# Fitting a nanobody to L-fucose mutarotase

This site on L-fucose mutarotase from Actinomycetes poses a problem of mixed chemistry. Acidic and basic side chains lie among prolines, leucines and exposed loop backbone, so a binder must accommodate both charges alongside nonpolar surface. Every structure and binding effect here is predicted by computer rather than measured.

The target sequence is: MLLGIDPLLTGELLSALDAMGHSDGICVADAHFPAARLGRRVLDLPGAGTPAVVRAVRSVLPLDDTDPLDLMQPADDGRLPVQDELVTAARLDPAEARMVERHAFYDLAARCFVVVRTGETRTYGNAIVRKGVVPAAREGA

The starting nanobody is: DVQLQESGGGLVQAGGSLRLSCAASGSLSSFDRVGWWRQAPGKEREFVARINSSRGTLLADSVKGRFTISIDSAENTLALQMNRLKPEDTAVYYCFADATRQYWGQGTQVTVSS

Predicted complex (target, then binder):
């Protein structure tokens, strides 16, 4: 636990976030998600929900301009309360979240740099957050 | 820290226009997203518009076709051009800038009389 750093950002998670390149994804997965099968690197946060993990990640991770946030499309085309929480945790407008069909979401998650397996028990509680460029680097300083 | 200051609010009749400006003490180009939210009395803040770092714009459905968002890089200001204003647009308008943390202005009142 570090001063000014969200407690959910463990040393392993911070290491993964720092190592991600521009447009690399981090998949924040609910407890139903096949993280062990799909993930190239899997980190466990079983005591946390996905919105709390997304909020923690966003406190240090800039967002990609193209596809900053992917959410898994529910069967009925609606957006579930957990997904509204994920959008808010990412500090985005709902229109900035791309809704992705479940099997396509699996394919995207398999290409993520890291998958965080959480204790989120609500279904469709998954998100992929993509890393942007750190602001100071964009200014050319 | 970055300071944001809105201006250009006021009273206008329905069908009229206003142009809001937001001046920033730091470079607006250093943020992932800059834009506007609004809050009507007794309601939650509502998204209005934003520009991302690649200059992609997004407007809320309720203001599409009526509002335009832009950045003047030379003046380091964010603008919201509001046309064909409706009484429903009455709110305090807040400028925001976001990267790893979010900065907000103090807000400017827009009142649209019927």
């Amino acid at each position: 636990m570090l001063l000014g750093i969200d407690p959910l950002l463990t040393g392993e998670l911070l290491s993964a976030l720092d190592a991600m390149g521009h447009s690399d994804g981090i998949c924040v997965a609910d407890a139903h998600f096949p993280a062990a099968r799909l993930g190239r690197r899997v980190l466990d946060l079983p005591g946390a929900g996905t919105p709390a993990v997304v909020r923690a990640v966003r406190s240090v991770l800039p967002l990609d301009d193209t596809d900053p946030l992917d959410l898994m499309q529910p069967a009925d085309d609606g957006r579930l309360p957990v997904q509204d929480e994920l959008v808010t945790a990412a500090r985005l407008d709902p229109a900035e979240a791309r809704m992705v069909e479940r099997h396509a979401f699996y394919d995207l998650a398999a290409r993520c740099f890291v998958v965080v397996r959480t204790g989120e028990t609500r279904t469709y509680g998954n998100a992929i957050v993509r890393k942007g460029v750190v602001p100071a680097a964009r200014e050319g300083a | 820290d970055v300071q944001l200051q809105e201006s250009g609010g006021g009273l206008v009749q329905a069908g009229g226009s206003l142009r809001l400006s937001c001046a920033a003490s730091g470079s607006l180009s250093s943020f992932d997203r800059v834009g506007w939210w609004r809050q009507a009395p007794g309601k939650e803040r509502e998204f209005v518009a934003r520009i991302n770092s690649s200059r992609g714009t997004l407007l809320a459905d309720s203001v599409k076709g009526r509002f335009t968002i832009s950045i003047d890089s030379a003046e380091n200001t964010l603008a919201l051009q509001m046309n064909r204003l409706k009484p429903e647009d009455t709110a305090v308008y807040y400028c925001f800038a976001d990267a790893t943390r979010q900065y907000w202005g103090q807000g400017t009142q827009v009142t649209v009389s019927s």

Numbering runs sequentially along each chain and follows no antibody scheme. Mutations are always in the binder, and each step is compared with the parent sequence, the best design so far.

## Step 1

Binder Ser29 grazes target Arg138, Asp32 meets target Pro62 and the Leu63 backbone, Arg50 forms a salt bridge with target Glu96, and Leu58 leans on that glutamate. What does Ser29→Gln + Asp32→Asn + Arg50→Ser + Leu58→Asp do?

Predicted affinity falls, and the binder has no reliable placement. Removing a positive charge and adding a negative one near target Glu96 may be responsible, though the mutations are not separated.

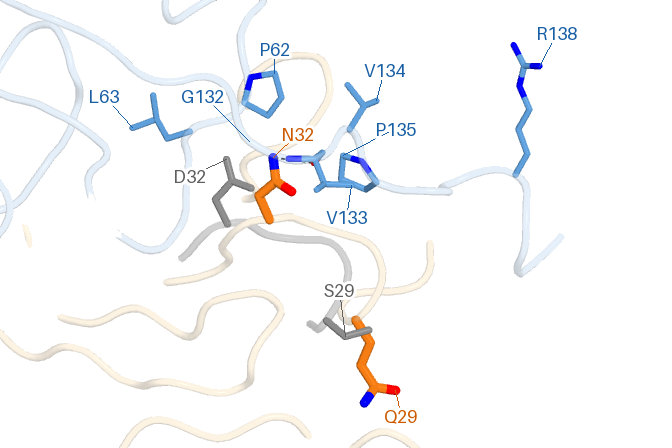
Asp32→Asn and Ser29→Gln near target Pro62, Leu63 and Arg138, with old side chains gray, new ones orange and target residues blue. In every panel, a dashed line is a polar contact in that particular model; a bond that most other predictions lack is treated as absent in the text.

## Step 2

In CDR3, Ala99 hydrogen-bonds through its backbone to target Arg58 and Arg91. How does Ala99→Leu fare?

It comes out far ahead in the prediction and is carried forward. Leucine keeps those bonds and reaches target Pro135, while binder Arg33 gains contact with target Leu63. Covering the nonpolar proline ring probably supplies the advantage.

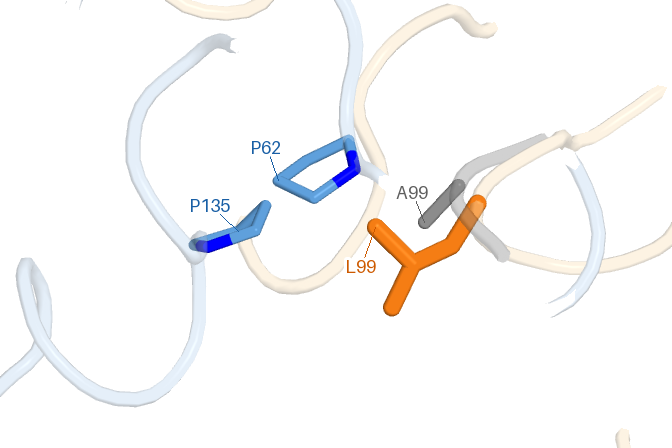
Ala99→Leu with target Pro62 and Pro135.

## Step 3

Ser54 in CDR2 hydrogen-bonds to target Asp65 through both side chain and backbone. What follows from Ser54→Leu?

The variant comes out behind in the prediction. Leucine still touches the aspartate, but hydrogen bonds to it vanish at binder positions 53 and 54. A new one from binder Asn52 apparently cannot compensate in this setting.

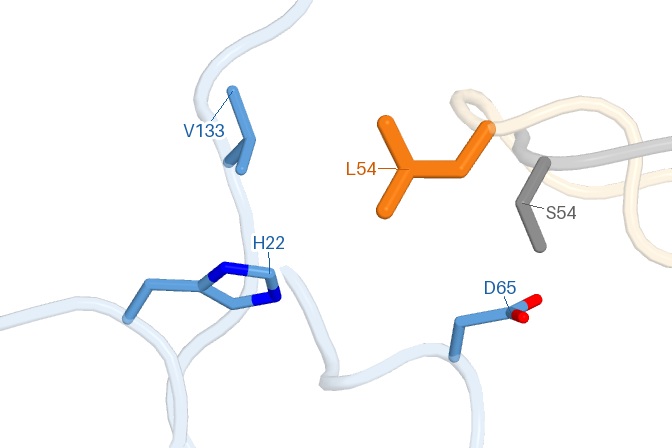
Ser54→Leu with target His22, Asp65 and Val133.

## Step 4

Arg33 in CDR1 lies against target Leu63 and Leu92 and forms a salt bridge with target Glu96. How does the interface respond to Arg33→Leu?

Predicted affinity falls sharply, leaving no dependable binding orientation. Leucine could suit the nonpolar neighbours, but it lacks arginine's reach and charge, which likely anchor the binder to the glutamate.

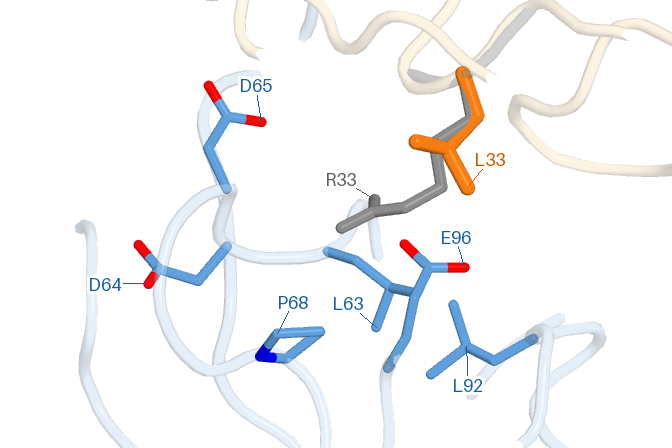
Arg33→Leu, overlaid on the parent's pose, with target Leu63, Leu92 and Glu96.

## Step 5

Binder Ser53 hydrogen-bonds to target Asp65. What happens with Ser53→Asn?

Predicted affinity rises, and this becomes the parent sequence. Asparagine trades that bond for one to the backbone of target Val133 and rests against target Pro135, so the longer amide seems to suit this loop. Meanwhile, binder Asp32 leaves target Pro62 and sits near the like charge of target Asp65.

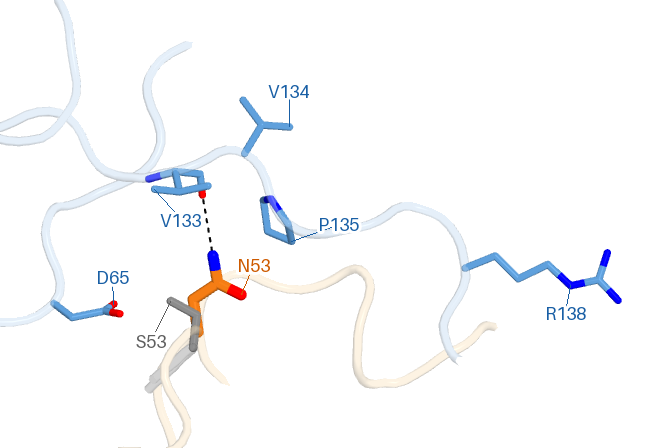
Ser53→Asn with target Asp65, Val133 and Pro135.

## Step 6

Binder Ser30 skims target Pro135 through Ala137, Arg33 pairs with target Glu96, Arg55 has no consistent partner, and Arg101 brushes target Arg91. Where does Ser30→Phe + Arg33→Trp + Arg55→His + Arg101→Tyr lead?

It lands far behind in the prediction, with the complex uncertain. Losing Arg33 could be enough, as step 4 suggests, so the other mutations cannot be judged.

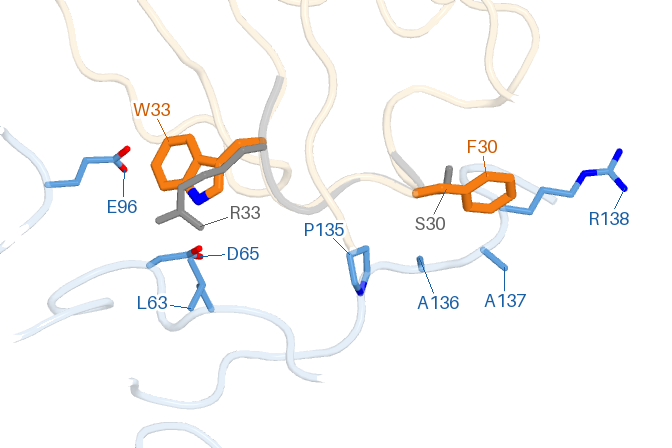
Arg33→Trp and Ser30→Phe, overlaid on the parent's pose, with target Glu96, Pro135 and Ala136.

## Step 7

Binder Ser27 makes no lasting contact with the target. What is the effect of Ser27→Asn?

Predicted affinity is essentially unchanged, and the parent sequence stays. Asparagine only grazes target Ala137, Glu139 and Gly140, near the chain's end, probably too loosely to matter.

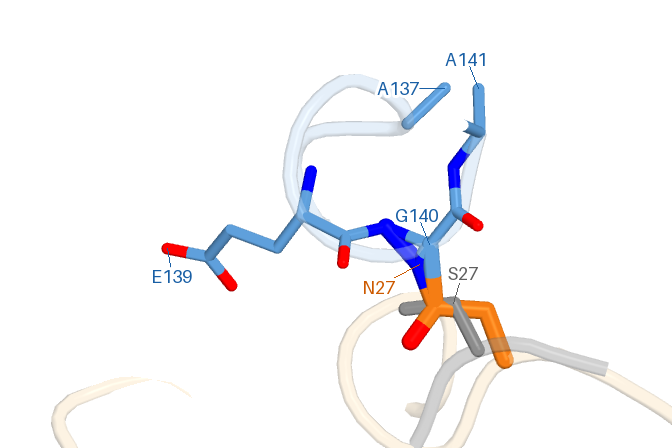
Ser27→Asn with target Ala137, Glu139 and Gly140.

## Step 8

Binder Phe31 has only a glancing contact with target Pro135. How does Phe31→Val compare?

Predicted affinity falls. Valine brushes the same proline, so the contacts offer no explanation. The aromatic ring may help shape CDR1.

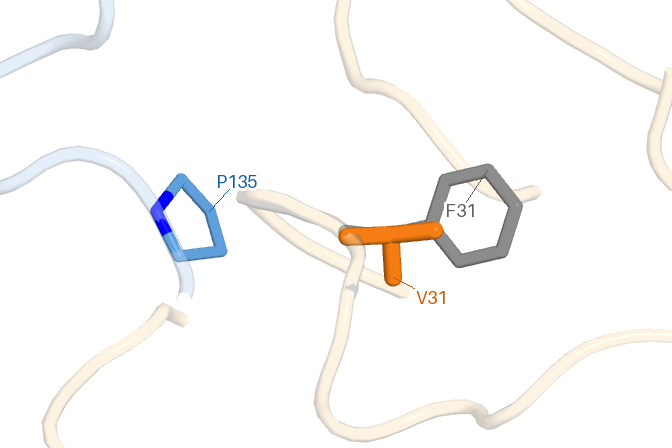
Phe31→Val with target Pro135.

## Step 9

Binder Asp32 hydrogen-bonds to the backbone of target Leu63 and lies near target Asp65. What does Asp32→Asn do alone?

It comes out ahead in the prediction and is kept. Asparagine retains the bond and settles against target Pro62 and Leu63, while binder Asn53 shifts its hydrogen bonding from target Val133 to Asp65. The neutral amide likely relieves repulsion between the aspartates. This mutation was also in step 1, showing how a group can mask a useful member.

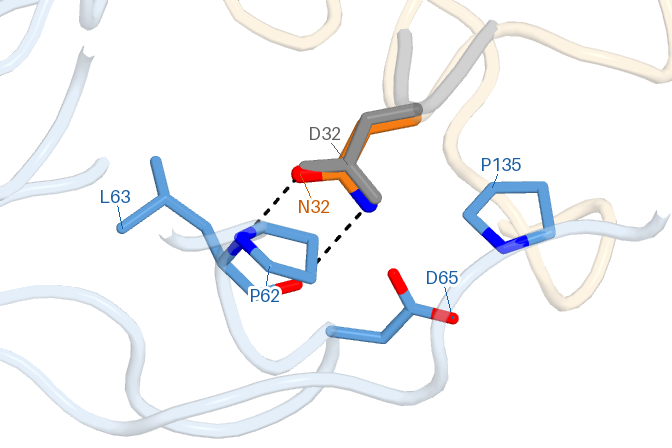
Asp32→Asn with target Pro62, Leu63 and Asp65.

## Step 10

Binder Asp98 forms salt bridges with target Arg58 and Arg91. What comes of Asp98→Ala?

Predicted affinity drops steeply. Alanine finds no steady partner, and binder Leu99 loses its backbone bond to target Arg91. The carboxylate appears both to balance the arginines and to hold CDR3 in place.

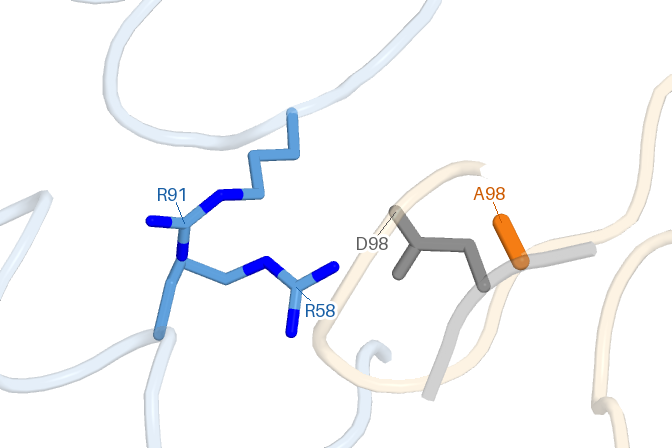
Asp98→Ala with target Arg58 and Arg91.

## Step 11

Binder Ser27 lacks a regular partner, Ser29 skims target Pro135 and Ala136, and Arg33 pairs with target Glu96. Binder Thr100 touches target Ser59 and Val60, with a backbone bond to target Arg91. How does Ser27→Leu + Ser29→Arg + Arg33→Lys + Thr100→Arg fare?

The prediction puts it far behind, without a trustworthy arrangement of the chains. Lysine keeps the charge but may miss arginine's hydrogen-bonding geometry, and the new Arg100 could repel the target's arginines. Neither explanation is tested separately.

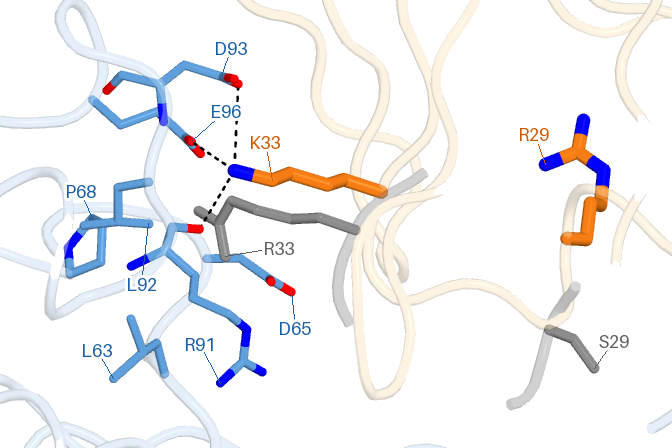
Arg33→Lys and Ser29→Arg with target Leu63, Leu92 and Glu96.

## Step 12

Binder Arg33 pairs with target Glu96, Asn52 rests on target Asp65, Leu99 covers target Pro135, and Thr100 meets target Ser59 and Val60. What results from Arg33→Leu + Asn52→Lys + Leu99→Met + Thr100→Leu?

Predicted affinity falls a long way, and the binder's position is uncertain. Arg33→Leu did the same alone, so little can be learned about its companions.

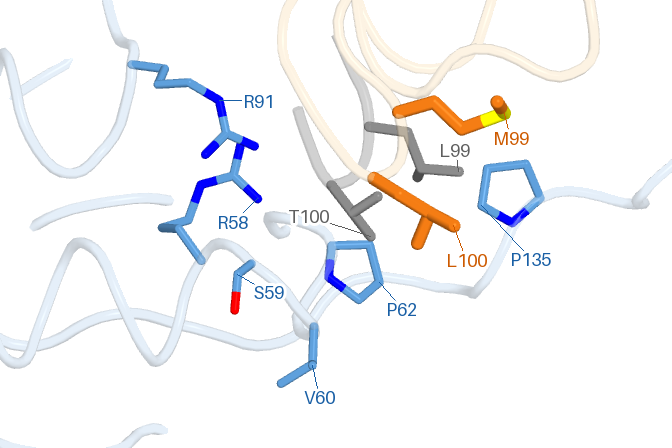
Thr100→Leu and Leu99→Met, overlaid on the parent's pose, with target Ser59, Val60 and Pro135.

## Step 13

Binder Arg33 still contacts target Leu63, Leu92 and Glu96, but the parent sequence has gained Asn32 and Asn53 since step 4. What does Arg33→Leu do in this setting?

Again it comes out far behind in the prediction, with no credible docking. The gains elsewhere apparently cannot replace the arginine.

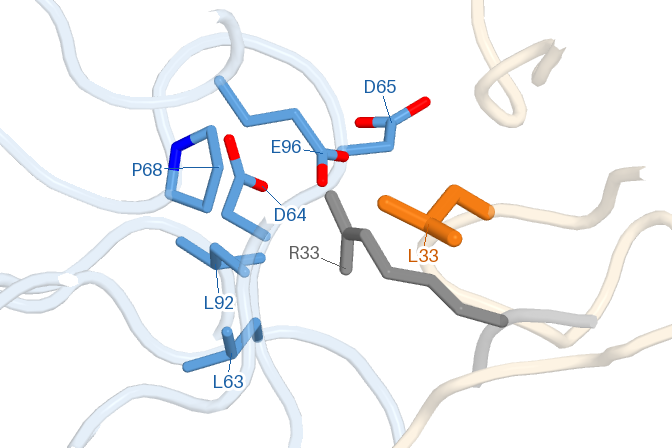
Arg33→Leu with target Leu63, Leu92 and Glu96.

## Step 14

Binder Asn52 touches target Asp65, Ser54 hydrogen-bonds to it, Leu58 leans on target Glu96, and Thr100 contacts target Ser59, Val60 and Arg91. What happens with Asn52→Thr + Ser54→Leu + Leu58→Lys + Thr100→Ser?

Predicted affinity rises, and the whole set is carried forward. Binder Thr52 hydrogen-bonds to target Asp65, Leu54 touches that aspartate and target Val133, and Lys58 forms a salt bridge with target Asp93. Binder Trp37 also meets target Asp93 and Asn53 returns to the target Val133 backbone, while Ser100 keeps only light contacts.

Leucine at 54 was unfavorable in step 3. Its new neighbours may now accommodate it, or other gains may outweigh its cost, so no single mutation earns the credit.

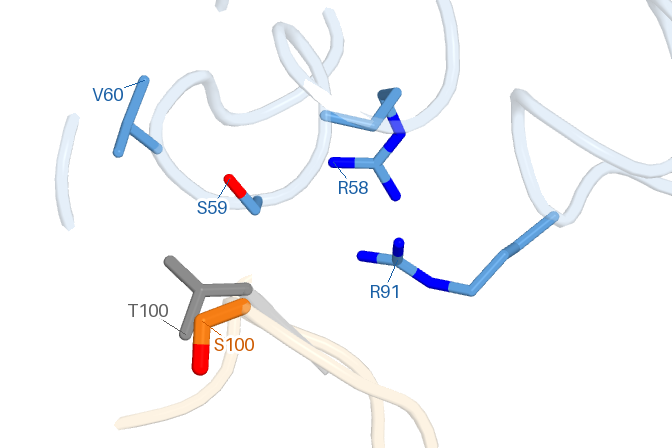
Thr100→Ser with target Arg58, Ser59, Val60 and Arg91.

## Step 15

Binder Arg33 engages target Leu63, Glu96 and the Asp64 backbone, while Leu54 touches target Asp65 and Val133. Binder Ser100 and Arg101 both brush target Arg91. How does Arg33→Thr + Leu54→Val + Ser100→Gly + Arg101→Lys compare?

Predicted affinity falls heavily, and no convincing complex emerges. Threonine is short and uncharged, making the loss of Arg33 the likeliest cause, though the other mutations may contribute.

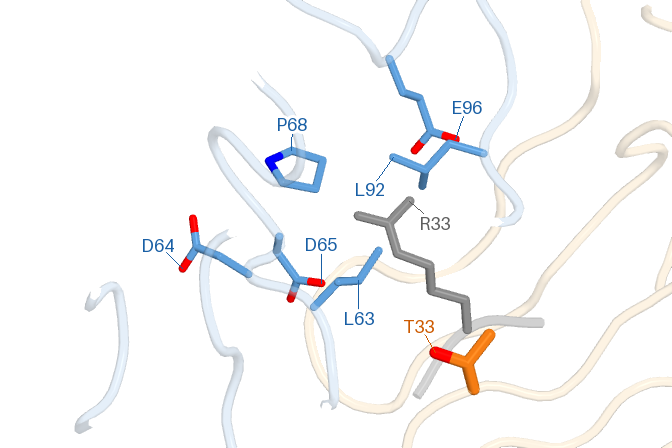
Arg33→Thr with target Leu63, Asp64 and Glu96.

## What this target wants

The best design comes from step 14, with a confidently modelled interface and predicted affinity far above the starting design's.

Its sequence is: DVQLQESGGGLVQAGGSLRLSCAASGSLSSFNRVGWWRQAPGKEREFVARITNLRGTKLADSVKGRFTISIDSAENTLALQMNRLKPEDTAVYYCFADLSRQYWGQGTQVTVSS

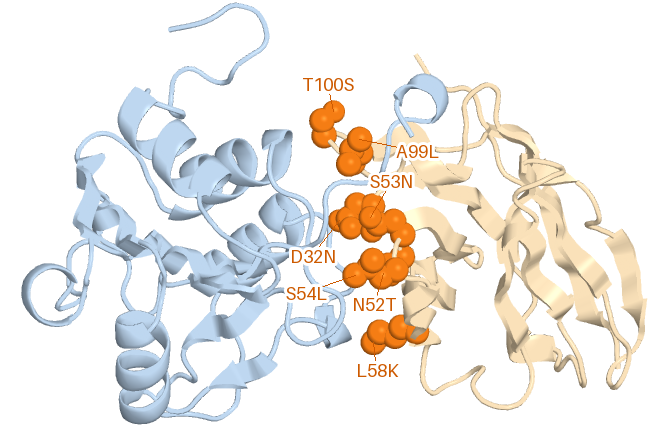
The final complex, with the target pale blue, the binder pale orange and side chains that differ from the start as orange spheres.

The predictions favor opposite charges for the target's acidic and basic patches. Binder Arg33 pairs with target Glu96, and binder Asp98 with target Arg58 and Arg91. Binder Arg50 and Lys58 add salt bridges to target Glu96 and Asp93 respectively, though neither is tested alone.

Around these anchors, the predictions favor nonpolar leucine at binder position 99 against target Pro135, and neutral asparagines at 32 and 53 for the backbone of target Leu63 and Val133. Binder Phe31 is preferred to valine, while Thr52, Leu54 and Ser100 are supported only as a group with Lys58.

The changes to avoid, by these predictions, are replacing binder Arg33, removing the charge of Asp98, returning an acid to position 32, and giving up hydrogen bonds to target Asp65 without compensation.